The target is a FecR/PupR family sigma factor regulator from Pseudomonas aeruginosa.

Target sequence: MNSPQEQQQIRQQGAEWAIRLDGGDLDRSRREALDGWLAADPRHPAALALAQRTWKQLGSLAEPRTMVQTPASGGCSSR

Starting minibinder: MFLKHLALRRHRRFISSETKIEMLKVVMQNQDKVERKAAKLGGGEAAILEIASDIIDYYLEMAEQGRPDVEEIVLEVLN

The predicted pose of the binder on its target:
């Protein structure tokens, strides 16, 4: 039923759609293509969901999490 | 090296959509290996993200040299 080559293609296609969706809403033509792709194979919705979750997690690493909490002034003993 | 990793994270913010797609494909093609290695490091989502980030960093370094090699990245990061 599932060959390794088919799984690889499905994961690659899911990654492509995940990045396009991350970049913003699709126009109607691309939305219809996405819906067609999702309907073509019951494995495709799961592959997209996994790709979106993975990319969102990677995005959190790609952002500077060193959003500076400005050090509170006056942390020392009185002068 | 955490400081090296952080600097590469900042570089990744200027990546084209095509490159993001290729990097996500590499991570998703090897998701089971990433999870296995993360389990050896104590598991958890943070360990998975660190390993996925290492894959992305290697891909970017090889892409700058003009020849990203997915199998080499897998061996270097997941071996």
């Amino acid at each position: 039923m599932n060959s390794p080559q088919e799984q690889q293609q499905i994961r690659q296609q899911g990654a492509e759609w995940a990045i396009r969706l991350d970049g913003g809403d699709l126009d109607r033509s691309r939305r219809e293509a996405l819906d067609g792709w999702l309907a073509a194979d019951p494995r495709h919705p799961a592959a997209l969901a996994l790709a979106q979750r993975t990319w969102k997690q990677l995005g959190s690493l790609a952002e500077p999490r060193t959003m500076v909490q400005t050090p509170a002034s006056g942390g020392c003993s009185s002068r | 090296m955490f400081l090296k990793h952080l600097a590469l994270r900042r570089h990744r913010r200027f990546i084209s959509s095509e490159t993001k797609i290729e990097m996500l494909k590499v991570v998703m093609q090897n998701q089971d290996k990433v999870e296995r290695k993360a389990a050896k490091l104590g598991g958890g989502e943070a360990a998975i993200l660190e390993i996925a980030s290492d894959i992305i960093d290697y891909y970017l370094e090889m892409a700058e040299q003009g020849r990203p090699d997915v199998e080499e990245i897998v061996l270097e990061v997941l071996n």

All structures and binding outcomes here are computed predictions, with no experiment behind them.

## Variant 1: Met28→Phe and Leu49→Met

With Met28→Phe and Leu49→Met in place, the binder's predicted hold on the target stayed about the same. In the binder's second helix, Phe28 reached target Thr54 but gave up target Leu50 and a hydrogen bond from its own backbone to target Arg11. In the third helix, Met49 added target Thr54 and Leu58 to the leucine's partners. The binder moved, with gains and losses apparently cancelling, and the starting design remained the parent.

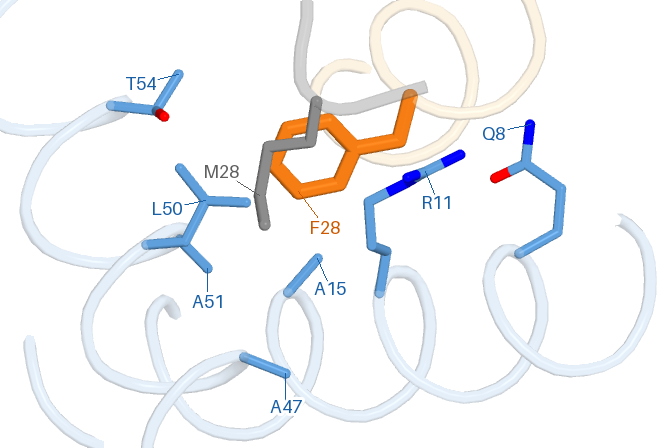
Met28→Phe, with the old side chain in gray, the new one in orange, and target residues including Arg11, Ala15 and Thr54 in blue. Dashes in these pictures mark polar contacts in a single prediction; the text goes by what most predictions agree on, which may be fewer bonds.

## Variant 2: Leu49→Glu

For predicted binding, Leu49→Glu was beneficial. The leucine had rested against target Gln57 and Leu61, whereas the glutamate met only Gln57, which hardly explains a gain. The benefit may have come from the binder settling differently: some contacts disappeared, but its Ile15, Lys20 and Ile21 reached target Ala62, Leu58 and Trp55, respectively. This variant became the parent.

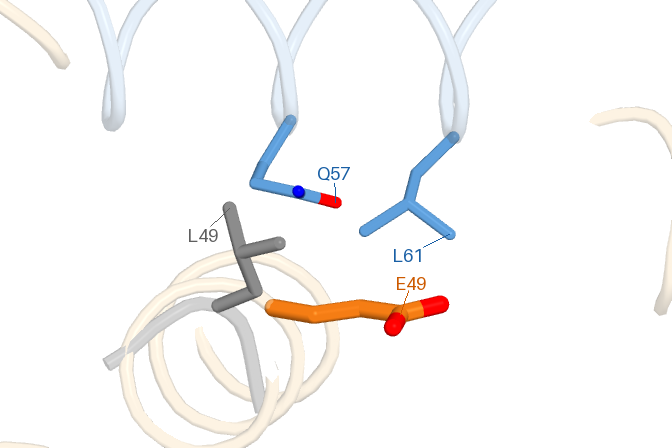
Leu49→Glu beside target Gln57 and Leu61, with the old binder superimposed on the new pose.

## Variant 3: Lys20→Arg and Ala52→Phe

The modelled interaction of the variant carrying Lys20→Arg and Ala52→Phe gained a great deal of strength over the parent. In the second helix, Arg20 stayed against target Trp55, traded target Leu58 for Gly59, and hydrogen-bonded to the Trp55 backbone, a job that suits arginine's donor-rich tip.

In the third helix, Ala52 had reached only target Gln57, while the phenylalanine also covered Thr54 and Leu58, probably burying more nonpolar surface. Either replacement could account for much of the gain, and both were carried forward.

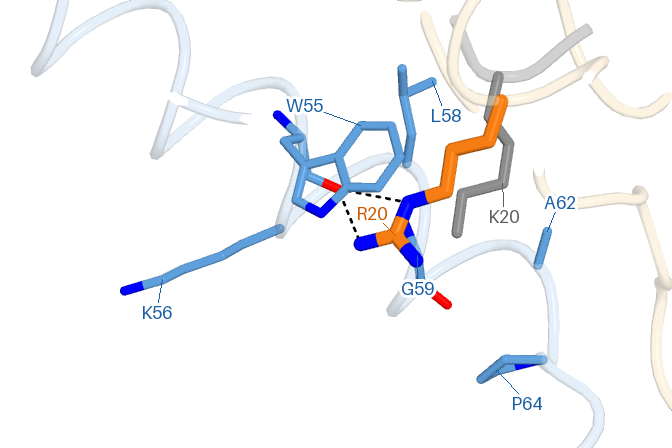
Lys20→Arg near target Trp55, Leu58 and Gly59.

## Variant 4: Ser17→Arg and Glu49→Leu

Once Ser17→Arg and Glu49→Leu were present, the binder's predicted grip tightened. Ser17, early in the second helix, had only grazed target Trp55. The longer arginine lay against it and formed a salt bridge with negatively charged target Asp22.

Binder Leu49 restored close contact with target Gln57 and Leu61, which the glutamate by now scarcely reached. Since removing this same leucine had helped earlier, either its value depended on its surroundings or Arg17 outweighed its cost. Both replacements passed into the new parent.

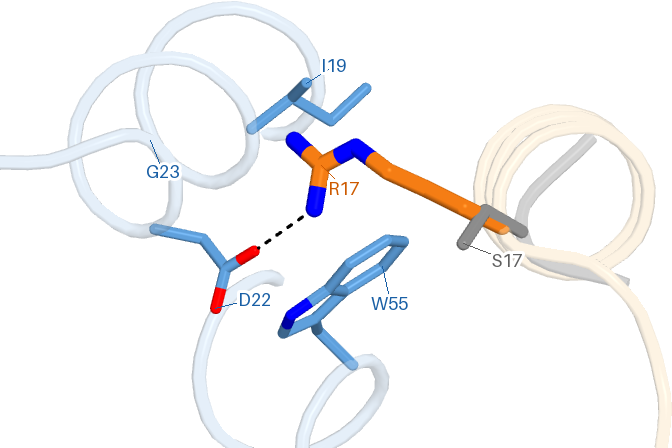
Ser17→Arg near target Asp22 and Trp55.

## Variant 5: Arg20→Thr and Ile21→Lys

For computed binding, pairing Arg20→Thr with Ile21→Lys was harmful. Thr20 still touched target Trp55 but made no hydrogen bond to its backbone, probably for lack of reach. Next door, Lys21 kept the isoleucine's partners, target Ile19 and Trp55, while bringing a charge to that greasy patch. Either could have hurt, and the parent was kept.

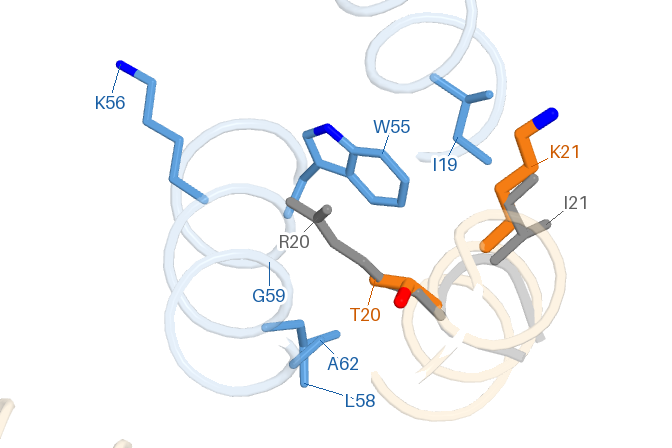
Arg20→Thr and Ile21→Lys with target Ile19, Trp55 and Leu58.

## Variant 6: Asp32→Ala and Phe52→Val

The predicted interaction of the Asp32→Ala and Phe52→Val variant was far weaker than the parent's. Ala32, in the second helix, lost only a glancing contact with target Arg11, and Val52 still met target Thr54, Gln57 and Leu58. Farther away, however, binder Arg17 lost its salt bridge, and binder Arg13 and Arg20 their hydrogen bonds. The smaller valine may have seated the binder less well, though its effect was not isolated. Neither replacement was kept.

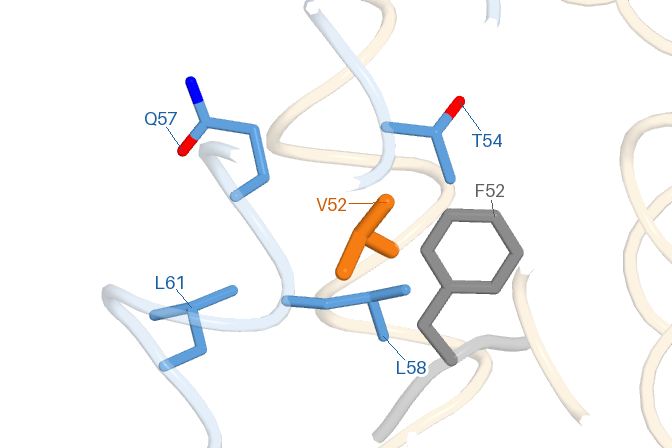
Phe52→Val among target Thr54, Gln57, Leu58 and Leu61.

## Variant 7: Arg13→Leu and Met28→Trp

With Arg13→Leu and Met28→Trp, the modelled hold loosened sharply. Arg13, in a binder loop, had donated a hydrogen bond to the backbone of target Leu61, which a leucine side chain cannot do. Flexible Met28 had fitted against target Arg11, Leu50 and Ala51, but tryptophan retained only Arg11. Its bulk may explain why the binder changed position. The parent stood.

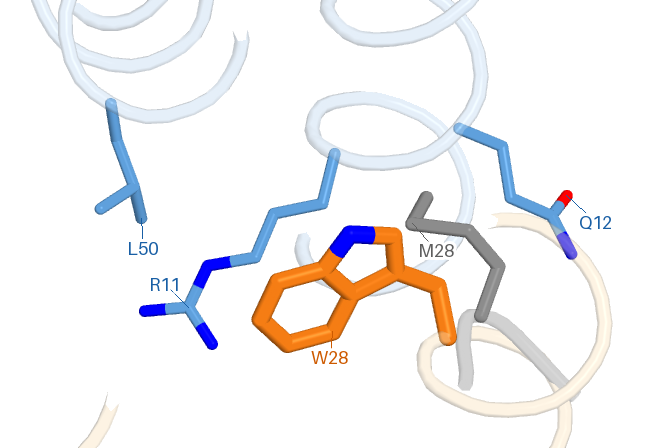
Met28→Trp near target Arg11, Gln12 and Leu50, with the old binder superimposed on the new pose.

## Variant 8: Arg17→Ile and Arg20→Val

For predicted binding, Arg17→Ile with Arg20→Val was severely harmful. The complex could not be modelled reliably, so the new contacts are unknown. Chemically, though, these branched hydrocarbons can reproduce neither the salt bridge to target Asp22 nor the hydrogen bond to the target's Trp55 backbone, a plausible reason for the drop. The variant was set aside.

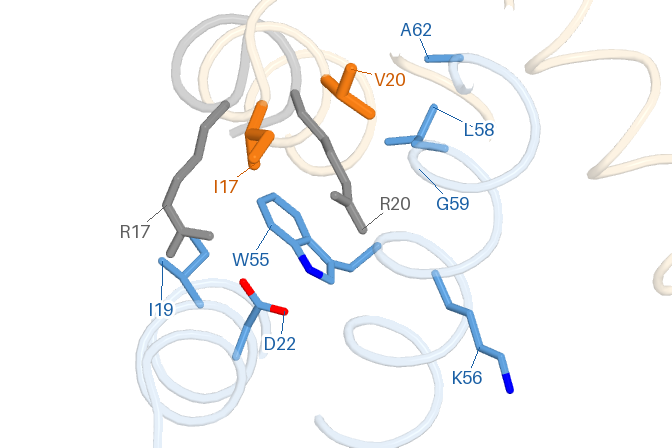
Arg17→Ile and Arg20→Val near target Asp22 and Trp55, with the variant superimposed on the parent's pose.

## Variant 9: Leu24→Val and Gln31→Glu

The computed interaction of the Leu24→Val and Gln31→Glu variant lost strength against the parent. Leu24, midway along the second helix, had nestled among target Ala15, Ile19, Ala51, Thr54 and Trp55, and the shorter valine reached only Trp55. Farther along, Glu31 preserved the glutamine's contacts with target Arg11 and Leu50. An underfilled pocket seems a likely cause, although the new charge could also have mattered. Both replacements were dropped.

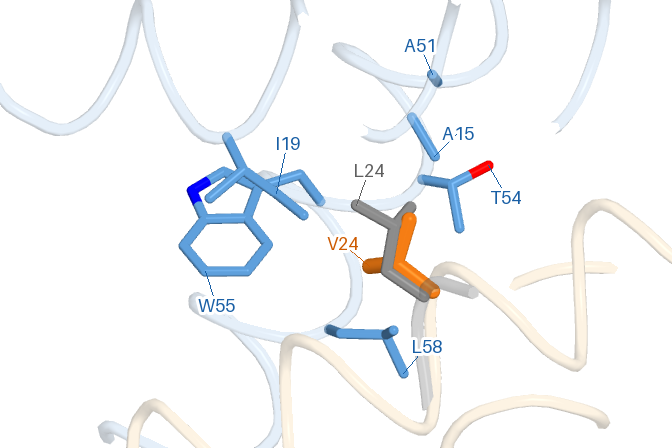
Leu24→Val surrounded by target Ala15, Ile19, Ala51, Thr54 and Trp55.

## Variant 10: Phe52→Tyr

With Phe52→Tyr present, the binder's predicted hold was essentially unchanged. Tyrosine covered target Thr54, Gln57 and Leu58 as phenylalanine had, although binder Val27 slipped off Thr54. The aromatic ring seems to have been the useful part, with the hydroxyl tolerated but adding nothing evident. The parent kept Phe52.

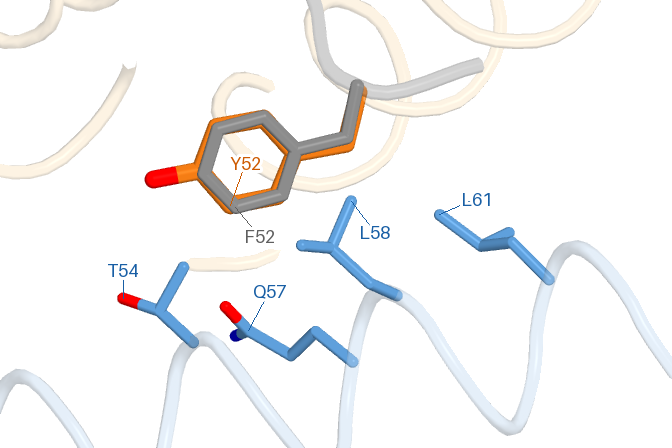
Phe52→Tyr beside target Thr54, Gln57 and Leu58.

## Variant 11: Met23→Leu and Leu24→Val

For modelled binding, Met23→Leu with Leu24→Val was inconsequential. In the second helix, Leu23 largely withdrew from target Leu58, the methionine's partner. Val24 this time retained target Ile19 and Thr54 as well as Trp55. The binder's loop also formed backbone-to-backbone hydrogen bonds, joining Arg13 to target Glu63 and Ile15 to target Glu63 and Arg65. These may have offset the thinner packing. The parent did not change.

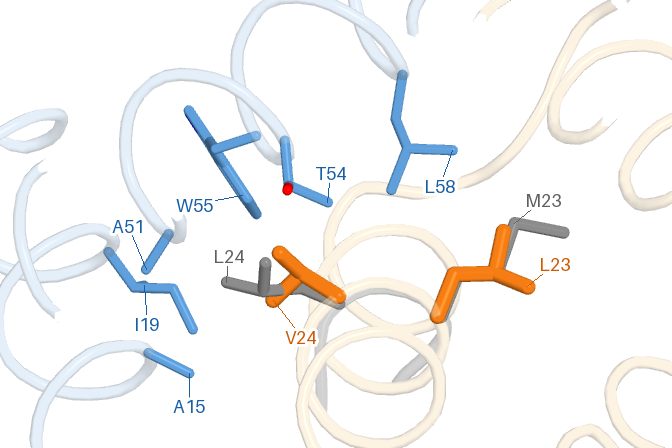
Met23→Leu and Leu24→Val with target Ile19, Thr54, Trp55 and Leu58.

## Variant 12: Arg13→Asn and Ile21→Leu

The predicted interaction of the Arg13→Asn and Ile21→Leu variant was weaker than the parent's. Leu21 sat against target Ile19 and Trp55 as isoleucine had. Asn13, much shorter than arginine, lost the hydrogen bond to the target's Leu61 backbone and found no lasting partner. Binder Arg20 also lost its bond to target Trp55. Those missing hydrogen bonds probably contributed, and the variant was not kept.

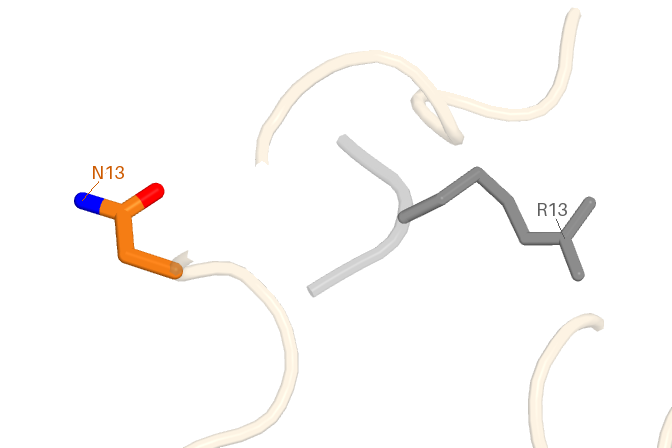
Arg13→Asn, with the old binder superimposed on the new pose and no target residue near enough to draw.

## Variant 13: Arg20→Lys and Lys25→Ala

When Arg20→Lys and Lys25→Ala were present, the computed grip loosened. Lys20 kept a positive charge beside target Trp55 but lost the backbone hydrogen bond and the contact with target Gly59, suggesting that charge alone is insufficient there. In the same helix, the backbone of Lys25 had hydrogen-bonded to target Gln12, which Ala25 merely brushed. The two effects could not be separated, and the parent stayed.

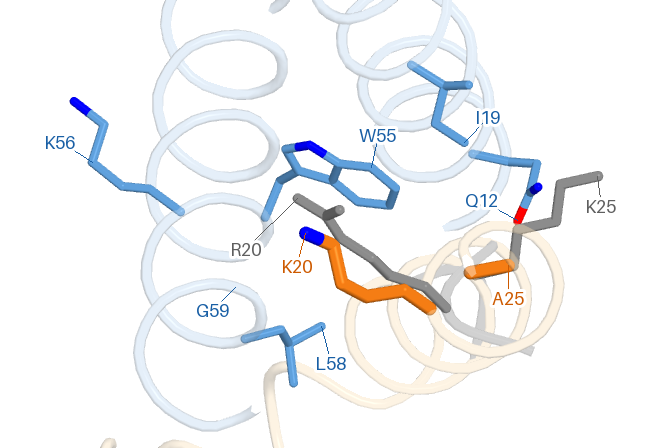
Arg20→Lys and Lys25→Ala with target Gln12, Trp55 and Gly59.

## Variant 14: Ile21→Gly and Glu45→Ala

For predicted binding, Ile21→Gly with Glu45→Ala made little difference. Glycine gave up most of the contact with target Ile19 and Trp55, and Ala45, in the third helix, lost the glutamate's hydrogen bond to target Gln57. Either these contacts were dispensable or a new hydrogen bond from binder Gln29 to the backbone of target Gln8 compensated. Neither replacement was carried forward.

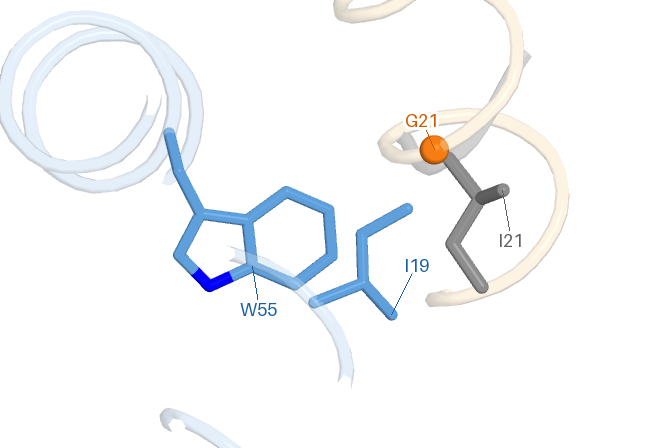
Ile21→Gly beside target Ile19 and Trp55.

## Variant 15: Ile56→Leu

The modelled interaction of the Ile56→Leu variant kept roughly the parent's strength. From the third helix, both side chains leaned on target Leu61 and Ala62, a nonpolar patch that apparently accepts either branching pattern. Binder Met23 lost touch with target Leu58 at no evident cost. The parent retained Ile56.

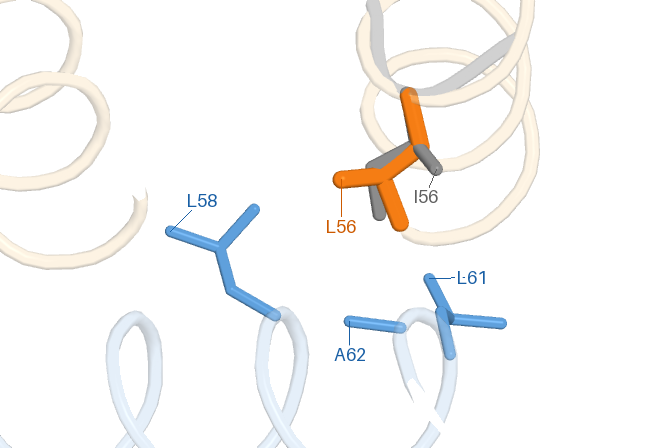
Ile56→Leu near target Leu58, Leu61 and Ala62.

## Variant 16: Arg17→Asn and Arg20→Trp

With Arg17→Asn and Arg20→Trp, the binder's predicted hold slackened. Asn17 had no salt bridge to target Asp22 and only skimmed target Trp55. Trp20 spread across target Trp55, Leu58 and Ala62 but lacked the arginine's hydrogen bond to the backbone. A broad ring seemingly could not make up for the lost polar contacts, and the parent was retained.

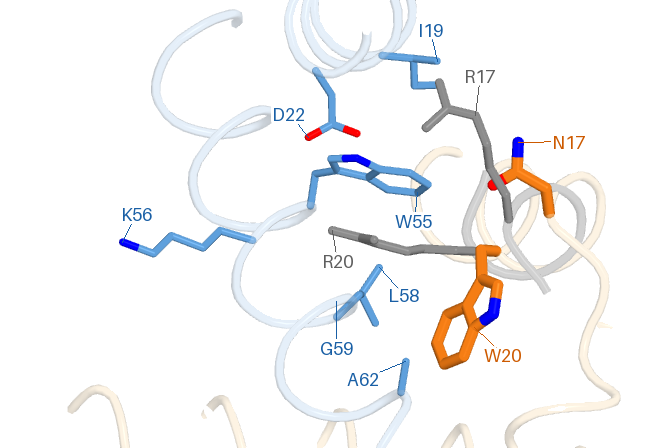
Arg17→Asn and Arg20→Trp with target Asp22, Trp55, Leu58 and Ala62.

## Variant 17: Met23→Asp and Lys25→Gln

For computed binding, Met23→Asp with Lys25→Gln was very damaging. Asp23 put a charge where methionine had lain against target Leu58, a poor match for a hydrocarbon neighbour, and little contact survived. Gln25 lost the backbone's hydrogen bond to target Gln12. The binder also moved, parting its loop from target Leu61 and Ala62 and its Arg17 from target Asp22, which may explain the size of the loss. The variant was discarded.

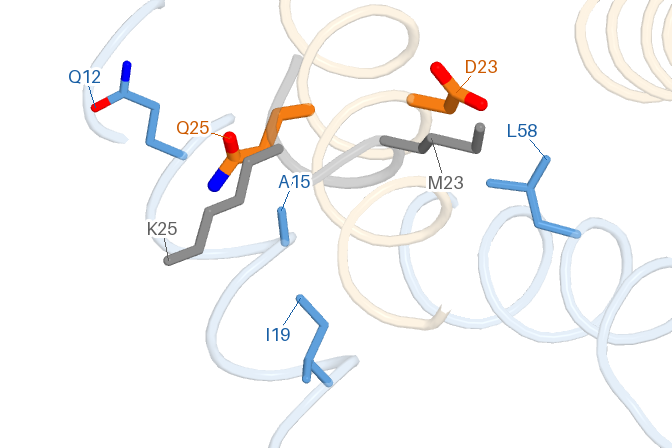
Met23→Asp and Lys25→Gln with target Gln12, Ala15, Ile19 and Leu58.

## Variant 18: Met23→Phe and Leu24→Asn

The predicted interaction of the Met23→Phe and Leu24→Asn variant fell far below the parent's in strength. Phe23 maintained contact with target Leu58. Asn24 stayed beside target Trp55 and hydrogen-bonded to the backbone of target Ala51, but left the rest of the leucine's pocket unattended. That bond was probably poor payment for placing a polar amide in a mostly nonpolar hollow. The parent remained.

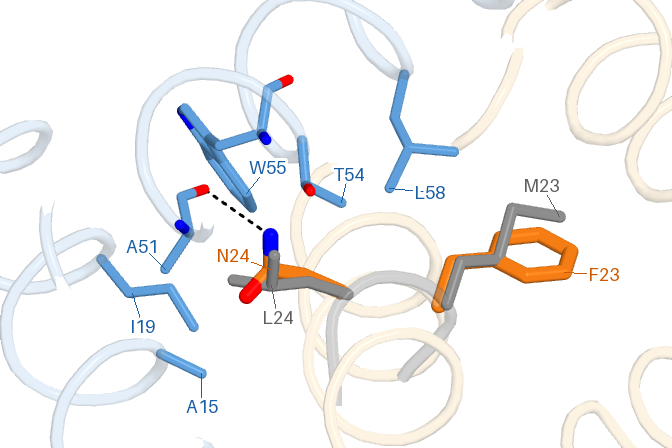
Met23→Phe and Leu24→Asn among target Ile19, Ala51, Trp55 and Leu58.

## Variant 19: Met28→Tyr and Asp32→Ala

With Met28→Tyr and Asp32→Ala in place, the modelled hold loosened greatly. Tyr28 kept target Arg11 but exchanged target Leu50 and Ala51 for Ala15, while Ala32 lost a faint touch on Arg11. The binder repositioned, and its Leu24 came away from target Ala51. The rigid ring may have fitted poorly, although Asp32→Ala appeared in another large loss and cannot be cleared. Neither replacement was adopted.

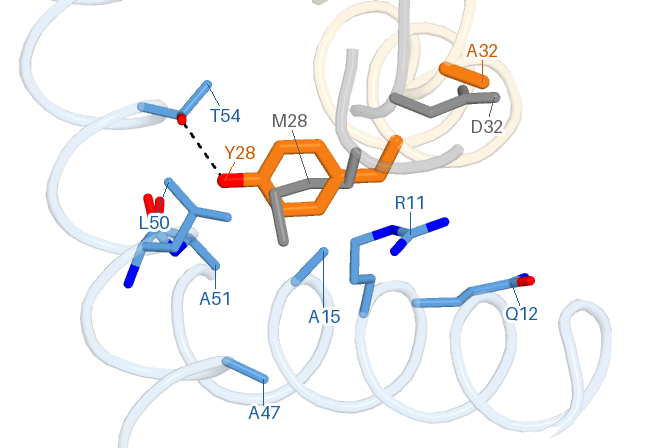
Met28→Tyr and Asp32→Ala near target Arg11, Ala15, Leu50 and Ala51.

## What this target wants from a binder

The best design overall was variant 4, predicted to bind far better than the start through a confidently modelled interface. It carried Ser17→Arg, Lys20→Arg and Ala52→Phe, with position 49 back at leucine.

Final sequence: MFLKHLALRRHRRFISRETRIEMLKVVMQNQDKVERKAAKLGGGEAAILEIFSDIIDYYLEMAEQGRPDVEEIVLEVLN

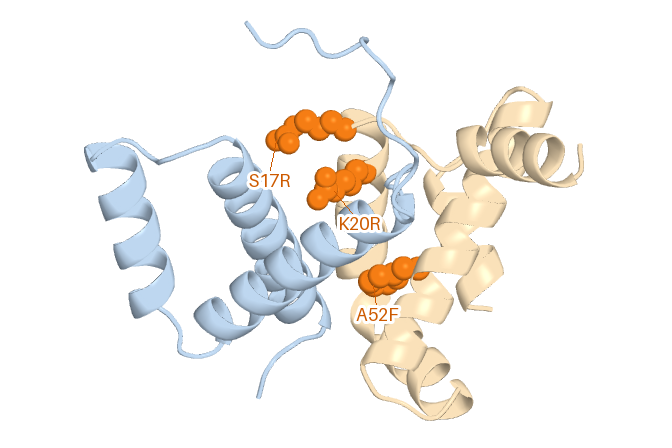
The whole final complex, with the target in pale blue, the binder in pale orange, and side chains that differ from the start as orange spheres.

The predictions favor a nonpolar centre built on two binder helices. Leucine at 24 filled the pocket beside target Ile19 and Trp55, and phenylalanine or tyrosine at 52 covered target Thr54, Gln57 and Leu58. Flexible methionine at 28, a hydrophobic residue at 23, and isoleucine or leucine at 56 extended that surface.

Around it, they favor long arginines: binder position 17 for the salt bridge to target Asp22, and 20 and 13 for hydrogen bonds to the target backbone at Trp55 and Leu61. Binder positions 21, 45 and 49 appeared more forgiving.

The predictions argue against replacing those arginines, putting polar side chains at 23 or 24, or using tryptophan or tyrosine at 28, although phenylalanine there was tolerated in the starting design. Both variants that replaced binder Lys25 also fared worse, and valine at 24 gave mixed results. Because most replacements came in pairs, these preferences for individual positions remain inferences.